The surface that the binder covers on this thioredoxin family protein from Betaproteobacteria is made of a short helix bearing two tryptophans, the loops on either side of it, and a neighbouring stretch where a strand turns into another helix. Every structure and binding outcome here is computed, with nothing measured.

The target sequence is: MNPLHRHAVHAAFVCSALFVGFQSTGALAQSTAAKEPLTVVYWSANDCRWCTWWEGTLIGSGGEAKFLKSPEGQSVRYTVVKKPRLSEPHAERDFSAEQRWLWPRVRDQVDGRIRGYPSFSLFQGDKLVVYAIGENEFASKLLPAIKEKLASK

The starting binder, a helical miniprotein of 71 residues, is: GREEILRWRRRFERVRGQSPEAIRRFLRELLRRQAGPMFSDAQIDEVVADLFDRNPEPAAREFLEFLLRFA

In silico complex, binder last:
Amino acid sequence: MNPLHRHAVHAAFVCSALFVGFQSTGALAQSTAAKEPLTVVYWSANDCRWCTWWEGTLIGSGGEAKFLKSPEGQSVRYTVVKKPRLSEPHAERDFSAEQRWLWPRVRDQVDGRIRGYPSFSLFQGDKLVVYAIGENEFASKLLPAIKEKLASK
Amino acid sequence: GREEILRWRRRFERVRGQSPEAIRRFLRELLRRQAGPMFSDAQIDEVVADLFDRNPEPAAREFLEFLLRFA
Repeated sequence: MNPLHRHAVHAAFVCSALFVGFQSTGALAQSTAAKEPLTVVYWSANDCRWCTWWEGTLIGSGGEAKFLKSPEGQSVRYTVVKKPRLSEPHAERDFSAEQRWLWPRVRDQVDGRIRGYPSFSLFQGDKLVVYAIGENEFASKLLPAIKEKLASK
Repeated sequence: GREEILRWRRRFERVRGQSPEAIRRFLRELLRRQAGPMFSDAQIDEVVADLFDRNPEPAAREFLEFLLRFA
């Protein structure tokens, strides 16, 4: 699924400056007429060996690259939240501007605790659909859930 | 831990002169021991097959160094 042109907010403001401005912001953030985007959040850490394995192609499974090239990977938003050390909790600084919506949820454990690394969350809009720990559950839980959501679109 | 991985590396030095199949068995055992529940048996088999396809002896050595990097 394409995000609504991830980096492009086209100025269709020509018709009505005030209304187009509000509508553009609302439509991108709150478009309920178009199905909400699917986002895979990959939870990672710098000193995580099996995270490095997920990411690696020469030394590693090549799982990240294979997923990103797959039809499913091309149909979702994929974003990485990486903390400096496994032993430390996530901090606000670990979240980019585009990931900021995730920080309060992690801080307040709205979606439960992130219990392992690598792990993966599938969101539809801001609703958690699946949480998967490791490449095992990525294959057995996350990928099937993505396929199901894409088939029902 | 690191001490366990160093014992595996010493074992590898005794295996490396043997058949490619012996090295493949070594890689499977090592990966299963180190991966735990993070990988299915099928995923372990796939990784071993990929490493073996490239050249088992250098691949095994590289994998041991990878594990030591994180020990």

Its second and fourth helices lie against the target's D47 to W53 segment, while its third helix and the preceding loop reach the target's I133 to N136. Mutations are always in the binder, and each mutant is compared with the baseline, the best design so far.

We begin with L31->Y, in the second helix, where leucine rests against the target's W50. The mutant is a far poorer predicted binder and has no reliable placement on the target. The larger ring and its hydroxyl probably do not fit beside the tryptophan.

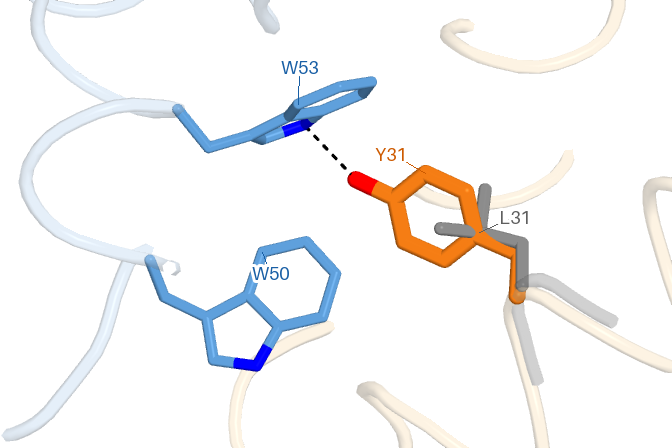
L31->Y beside the target's W50 and W53, with the old side chain gray, the new one orange and target residues blue. These views use one predicted model apiece and draw its polar contacts as dashes; the text follows the consensus of the predictions, so the two can differ.

A35->E, F39->K and F70->I come together. On the target, A35 touches W50, the loop residue F39 touches W50, W53 and E135, and F70 covers D47, C48, R49 and T52. Computed binding goes down sharply, and no convincing complex forms. Two new charges beside tryptophans and the loss of a broad ring are all plausible causes.

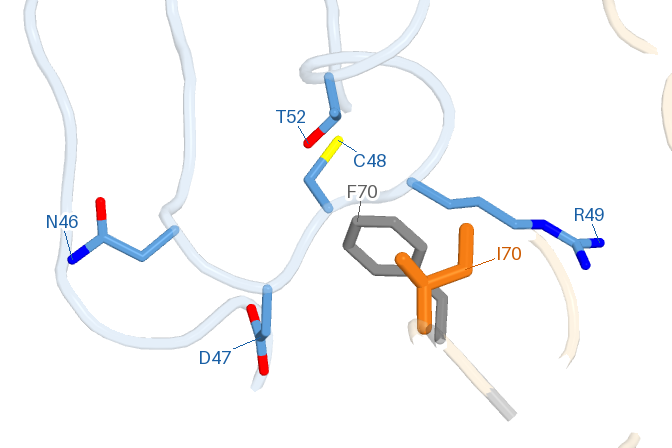
F70->I, laid over the baseline's pose, with the target's D47, C48, R49 and T52.

The next mutant combines I5->V, F39->D and D50->N. I5 only grazes the target's R49, F39 sits against both tryptophans and E135, and the binder's D50 has no lasting partner. It is predicted to bind much worse, with no dependable docking. I suspect the aspartate, which would bring negative charge near the target's E135, but the three effects cannot be separated.

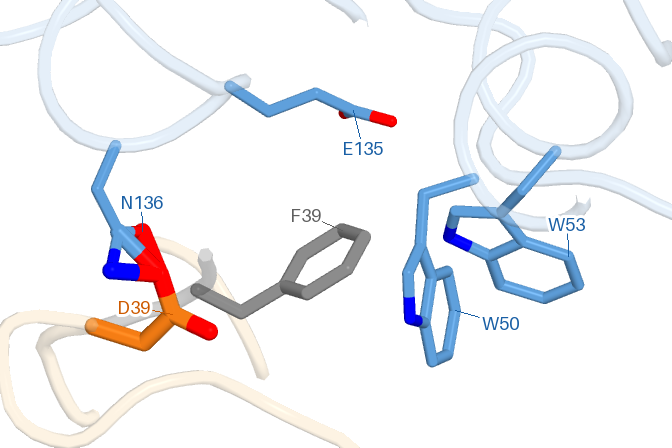
F39->D with the target's W50, W53, E135 and N136.

L31->E puts an acid in place of the leucine that leans on the target's W50. This is predicted to be very harmful, and the binder finds no settled position. Shielding a carboxylate from water against an indole ring is likely to be costly.

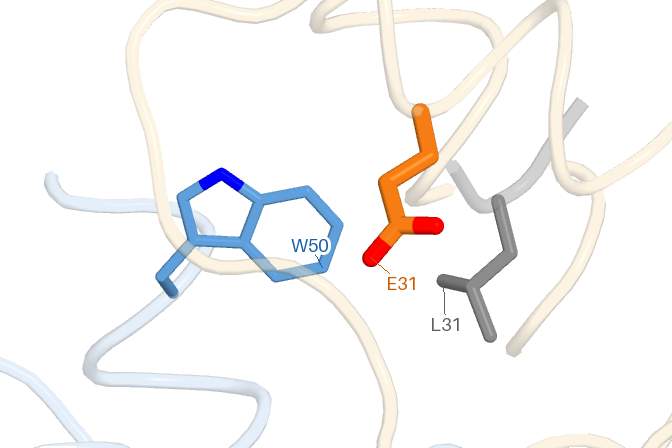
L31->E, superimposed on the baseline's pose, next to the target's W50.

Q43->S, E62->I and L67->R alter the third and fourth helices. Q43 lies against the target's E135 and hydrogen bonds to its backbone, E62 touches the target's I59, and L67 contacts its R49 and W50. The modelled interface deteriorates badly, leaving no trustworthy arrangement to inspect. Serine may be too short, and arginine may be repelled by the target's R49, though neither is tested alone here.

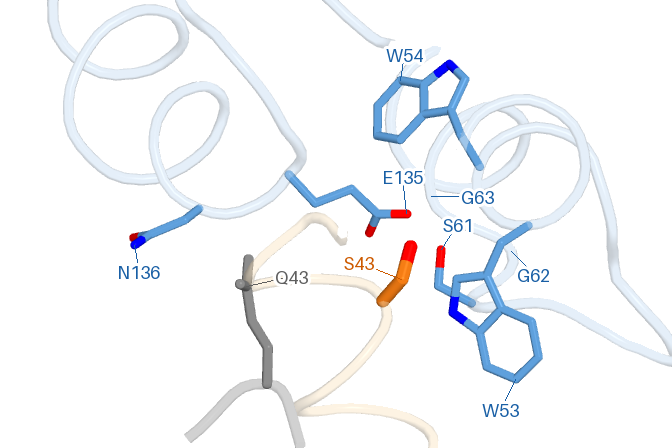
Q43->S, placed in the baseline's pose, with target residues including W53, E135 and N136.

I5->W enlarges a first-helix residue that just brushes the target's R49. Computed binding drops steeply, and the docking becomes uncertain. So slight a contact does not explain this; perhaps the bulky ring disturbs the packing of the binder's own helices.

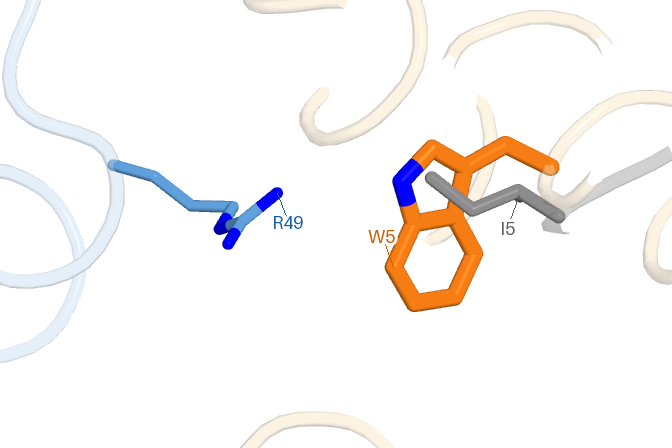
I5->W near the target's R49.

F39->L exchanges the loop phenylalanine, which meets the target's W50, W53 and E135, for an aliphatic side chain. The mutant is a better predicted binder and becomes the baseline. Leucine keeps W53 and E135 but gives up W50, while the binder's M38 now reaches W50 and its L31 reaches W53. A smaller hydrophobic group seems to let its neighbours settle around the two rings.

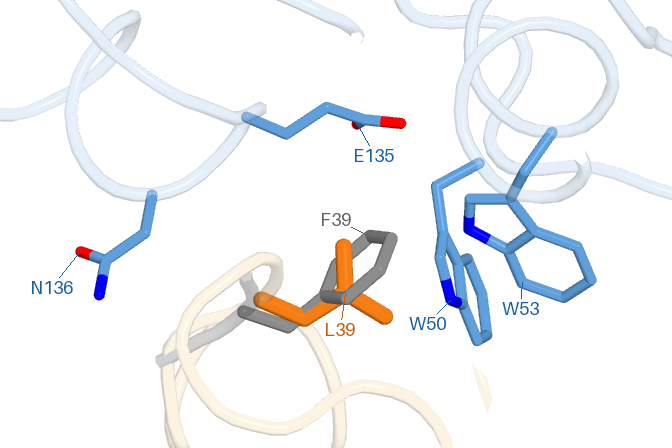
F39->L among the target's W50, W53, E135 and N136.

With that leucine in place, L67->V shortens a fourth-helix residue lying against the target's R49. It is predicted to bind worse. Valine makes a backbone hydrogen bond to R49 but no longer packs against it, and the binder's L31 and L39 both lose the target's W53. Leucine's reach along the arginine probably helps seat the helix, and valine is also less suited to helices.

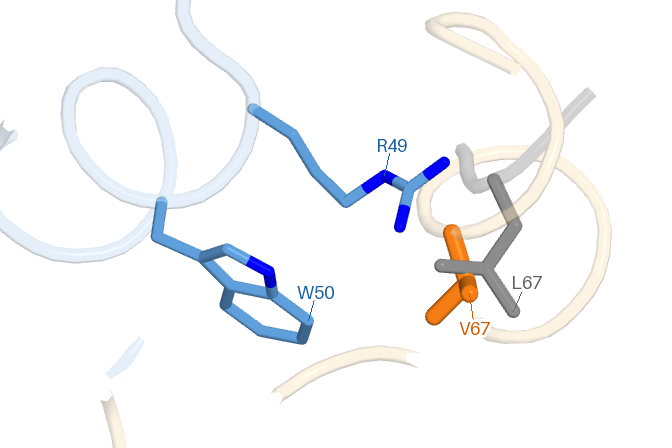
L67->V beside the target's R49 and W50.

Q34->N removes a methylene from a second-helix glutamine that hydrogen bonds to the target's R49 and has a backbone hydrogen bond with its W50. The mutation is predicted to be harmful. The W50 bond survives and the R49 bond goes, suggesting that the shorter amide cannot span the gap.

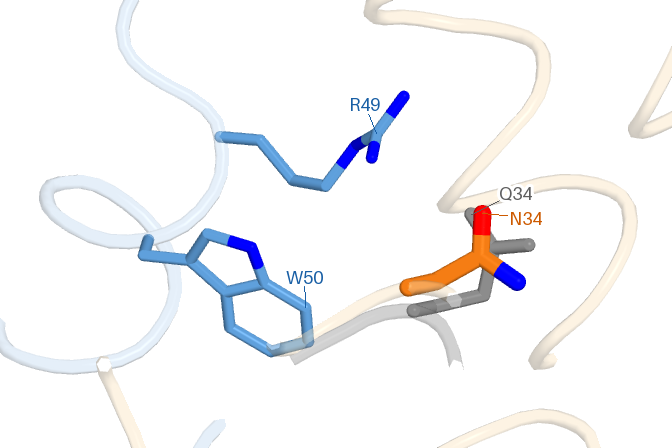
Q34->N with the target's R49 and W50.

F70->V replaces the ring near the binder's C-terminus that spreads over the target's D47, C48, R49 and T52. Computed binding goes down a long way. Valine holds none of those contacts, and new hydrogen bonds from the binder's R54 and L67, to the target's T57 and R49 respectively, do not compensate. This patch appears to need a large, flat side chain.

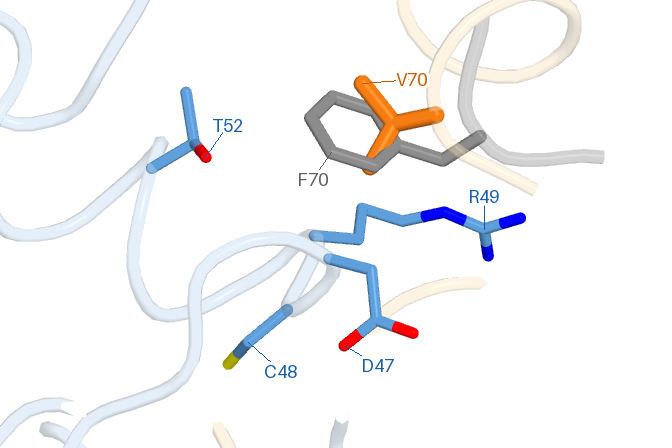
F70->V opposite the target's D47, C48, R49 and T52.

L31->A trims the leucine that now touches the target's W53. This is predicted to be harmless but brings no gain, so the baseline keeps leucine. Alanine makes no lasting contact, and the binder's L39 also slips off W53. Given the earlier tyrosine and glutamate, position 31 seems to tolerate a gap much more readily than bulk or charge.

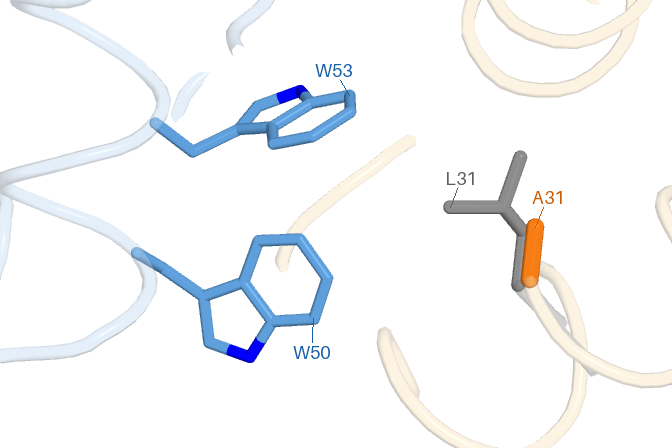
L31->A near the target's W50 and W53.

P37->D, D50->E and P58->L are made together. P37, in the loop, has a backbone hydrogen bond with the target's N136, while the binder's D50 and P58 have no regular target partners. The modelled interface improves, and all three are carried forward. D37 retains the backbone bond, L58 stays clear of the target, and E50 forms a salt bridge with the target's K66. The longer acid's reach is an attractive explanation, but replacing either proline could also matter.

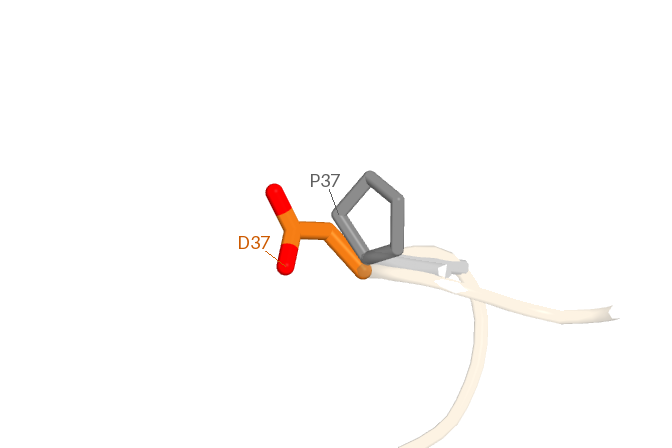
P37->D, with no target residue close enough to be drawn.

On this baseline, L39->E introduces an acid where leucine contacts the target's W53 and E135. The result is a much poorer predicted binder. Glutamate loses W53 and stays against E135, putting two negative charges close together. Repulsion and lost hydrophobic packing probably both contribute, which also fits the earlier mutant carrying aspartate here.

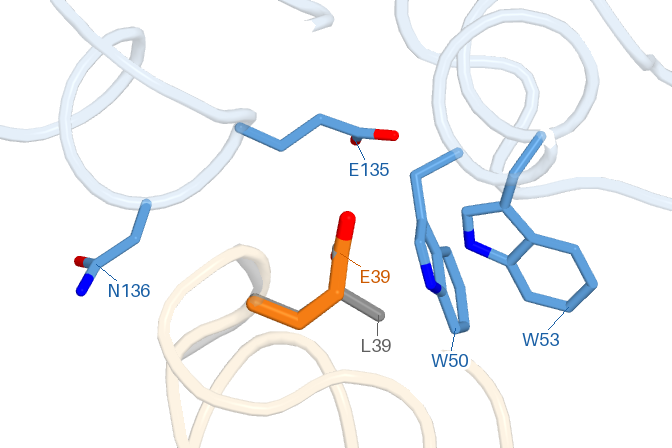
L39->E with the target's W50, W53, E135 and N136.

F66->V takes out the fourth-helix ring lodged among the target's R49, T52, W53 and I59. The modelled interface deteriorates severely. Valine only skims I59, and although the binder's F63 picks up that residue too, the space apparently needs more than a small branched side chain to fill it.

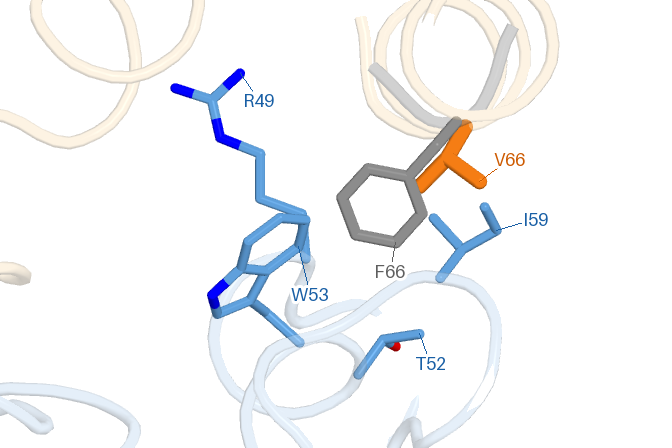
F66->V amid the target's R49, T52, W53 and I59.

Q43->S now appears alone. In this baseline the glutamine lies against the target's E135 and hydrogen bonds to the backbone of both E135 and N136. The mutant is predicted to bind far worse. Serine makes no lasting contact, and the binder's D37 loses its backbone bond to N136 as well. The long amide probably anchors this side of the interface and steadies the adjacent loop.

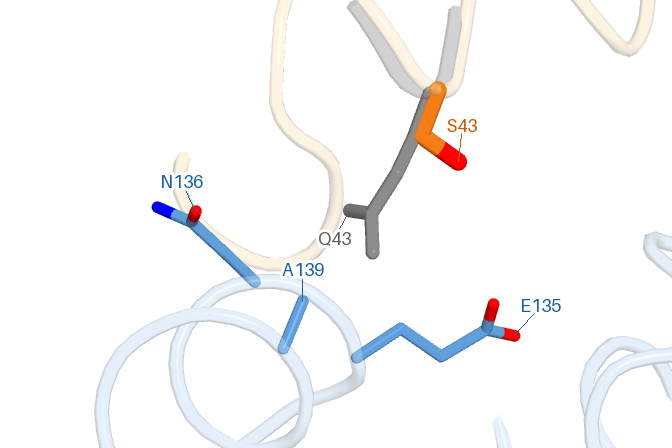
Q43->S facing the target's E135, N136 and A139.

Q34->Y, L39->T and F66->H are combined next. On the target, Q34 engages R49 and W50, L39 touches W53 and E135, and F66 sits among R49, T52, W53 and I59. Computed binding falls heavily, with no credible docking. Two hydrophobic contacts become more polar and a hydrogen-bonding amide is removed, so there is no single culprit to name.

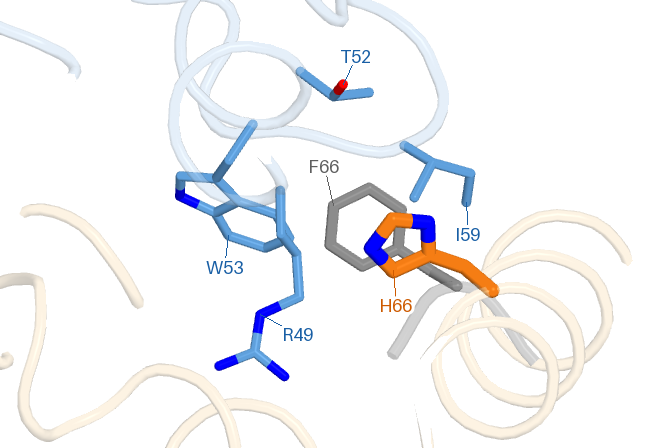
F66->H with the target's R49, T52, W53 and I59.

V47->A shrinks a third-helix residue that presses on the target's W53 and S61. It is predicted to be helpful and joins the baseline. Alanine only lightly touches W53, and the binder's L67 gains a backbone hydrogen bond to the target's R49. The contacts alone hardly explain the gain; alanine may relieve crowding at the tryptophan or simply favor the helix.

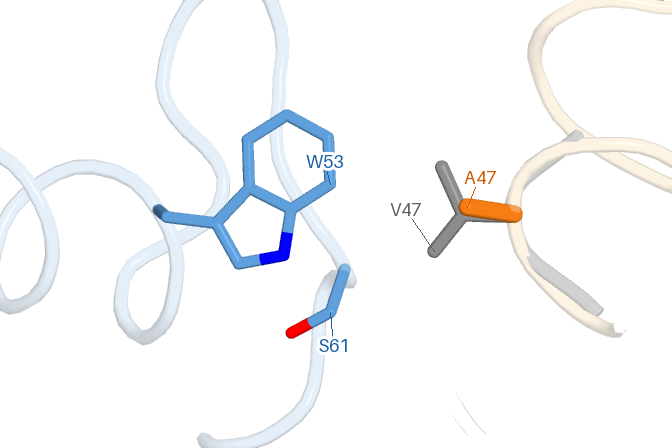
V47->A beside the target's W53 and S61.

L51->Q, F66->D and L67->H change three hydrophobic residues. L51 rests on the target's W53, F66 fills the space bounded by its R49, T52, W53 and I59, and L67 packs and hydrogen bonds with R49. The combination is predicted to be highly damaging, and the complex has no well-defined geometry. Polar groups presumably cannot replace this much nonpolar packing, although their individual shares are unknown.

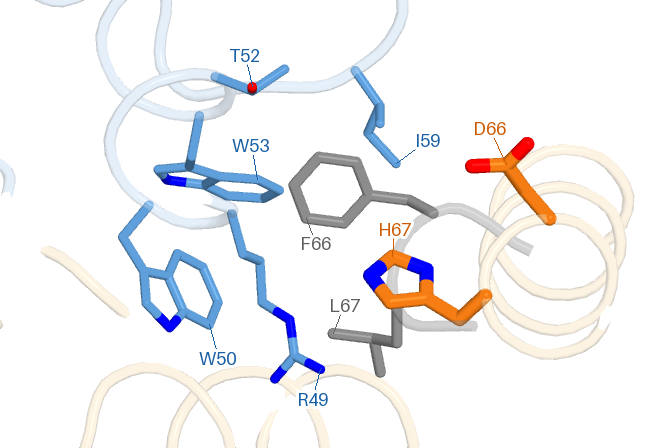
F66->D and L67->H, overlaid on the baseline's pose, with the target's R49, W50, T52, W53 and I59.

A35->F puts a ring where the second helix has only a methyl against the target's W50. The mutant is predicted to bind substantially worse. Phenylalanine touches both target tryptophans and the binder's M38 gains the target's G134, but L67 loses its backbone bond to the target's R49. Despite the added contacts, the ring may be wedging the binder out of its close fit.

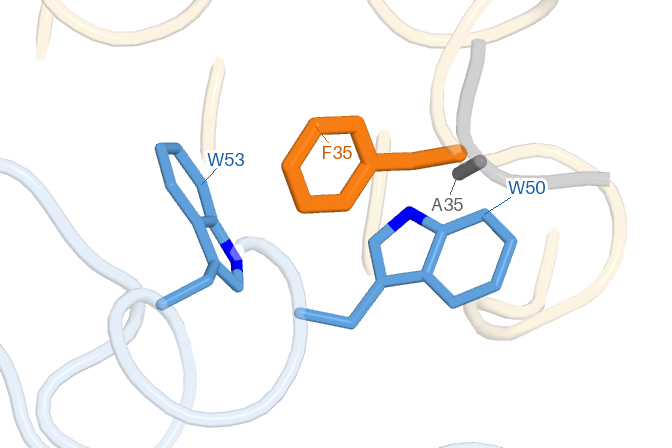
A35->F against the target's W50 and W53.

The best design overall is therefore the V47->A mutant, which also carries P37->D, F39->L, D50->E and P58->L. It is a far better predicted binder than the starting design, and its interface is modelled with confidence.

Its sequence is: GREEILRWRRRFERVRGQSPEAIRRFLRELLRRQAGDMLSDAQIDEAVAELFDRNPELAAREFLEFLLRFA

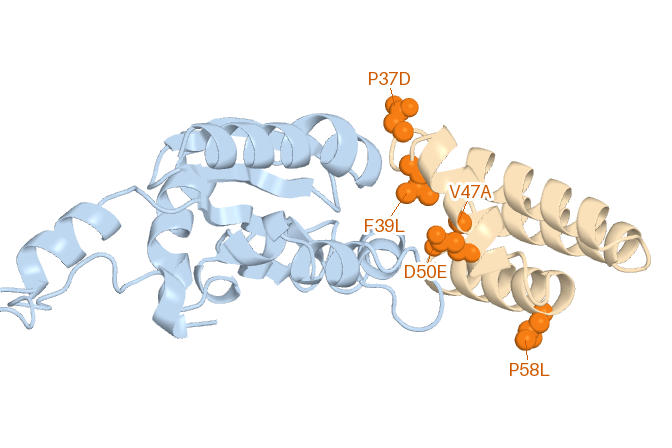
The final complex, with the target pale blue, the binder pale orange and side chains that differ from the start as orange spheres.

What the predictions favor on this target is a close hydrophobic fit around its W50 and W53, with polar anchors alongside. The binder's phenylalanines at 66 and 70 cover the target's surface from D47 to I59, and valine replaces neither. Near the tryptophans, modest side chains are preferred: leucine at binder position 39, alanine at 35 and 47, and leucine or alanine at 31. The binder's M38, L51 and F63 add packing, though none is varied alone.

The predictions also favor full-length glutamines at binder positions 34 and 43, reaching the target's R49 and the backbone of its E135 and N136, and leucine at 67 along R49. The binder's E46 and E50 pair with the target's K66, although their separate worth is untested. The things to avoid are acids at binder positions 31 and 39, bulky rings at 5, 31 and 35, and shorter side chains at 34, 43, 66, 67 and 70.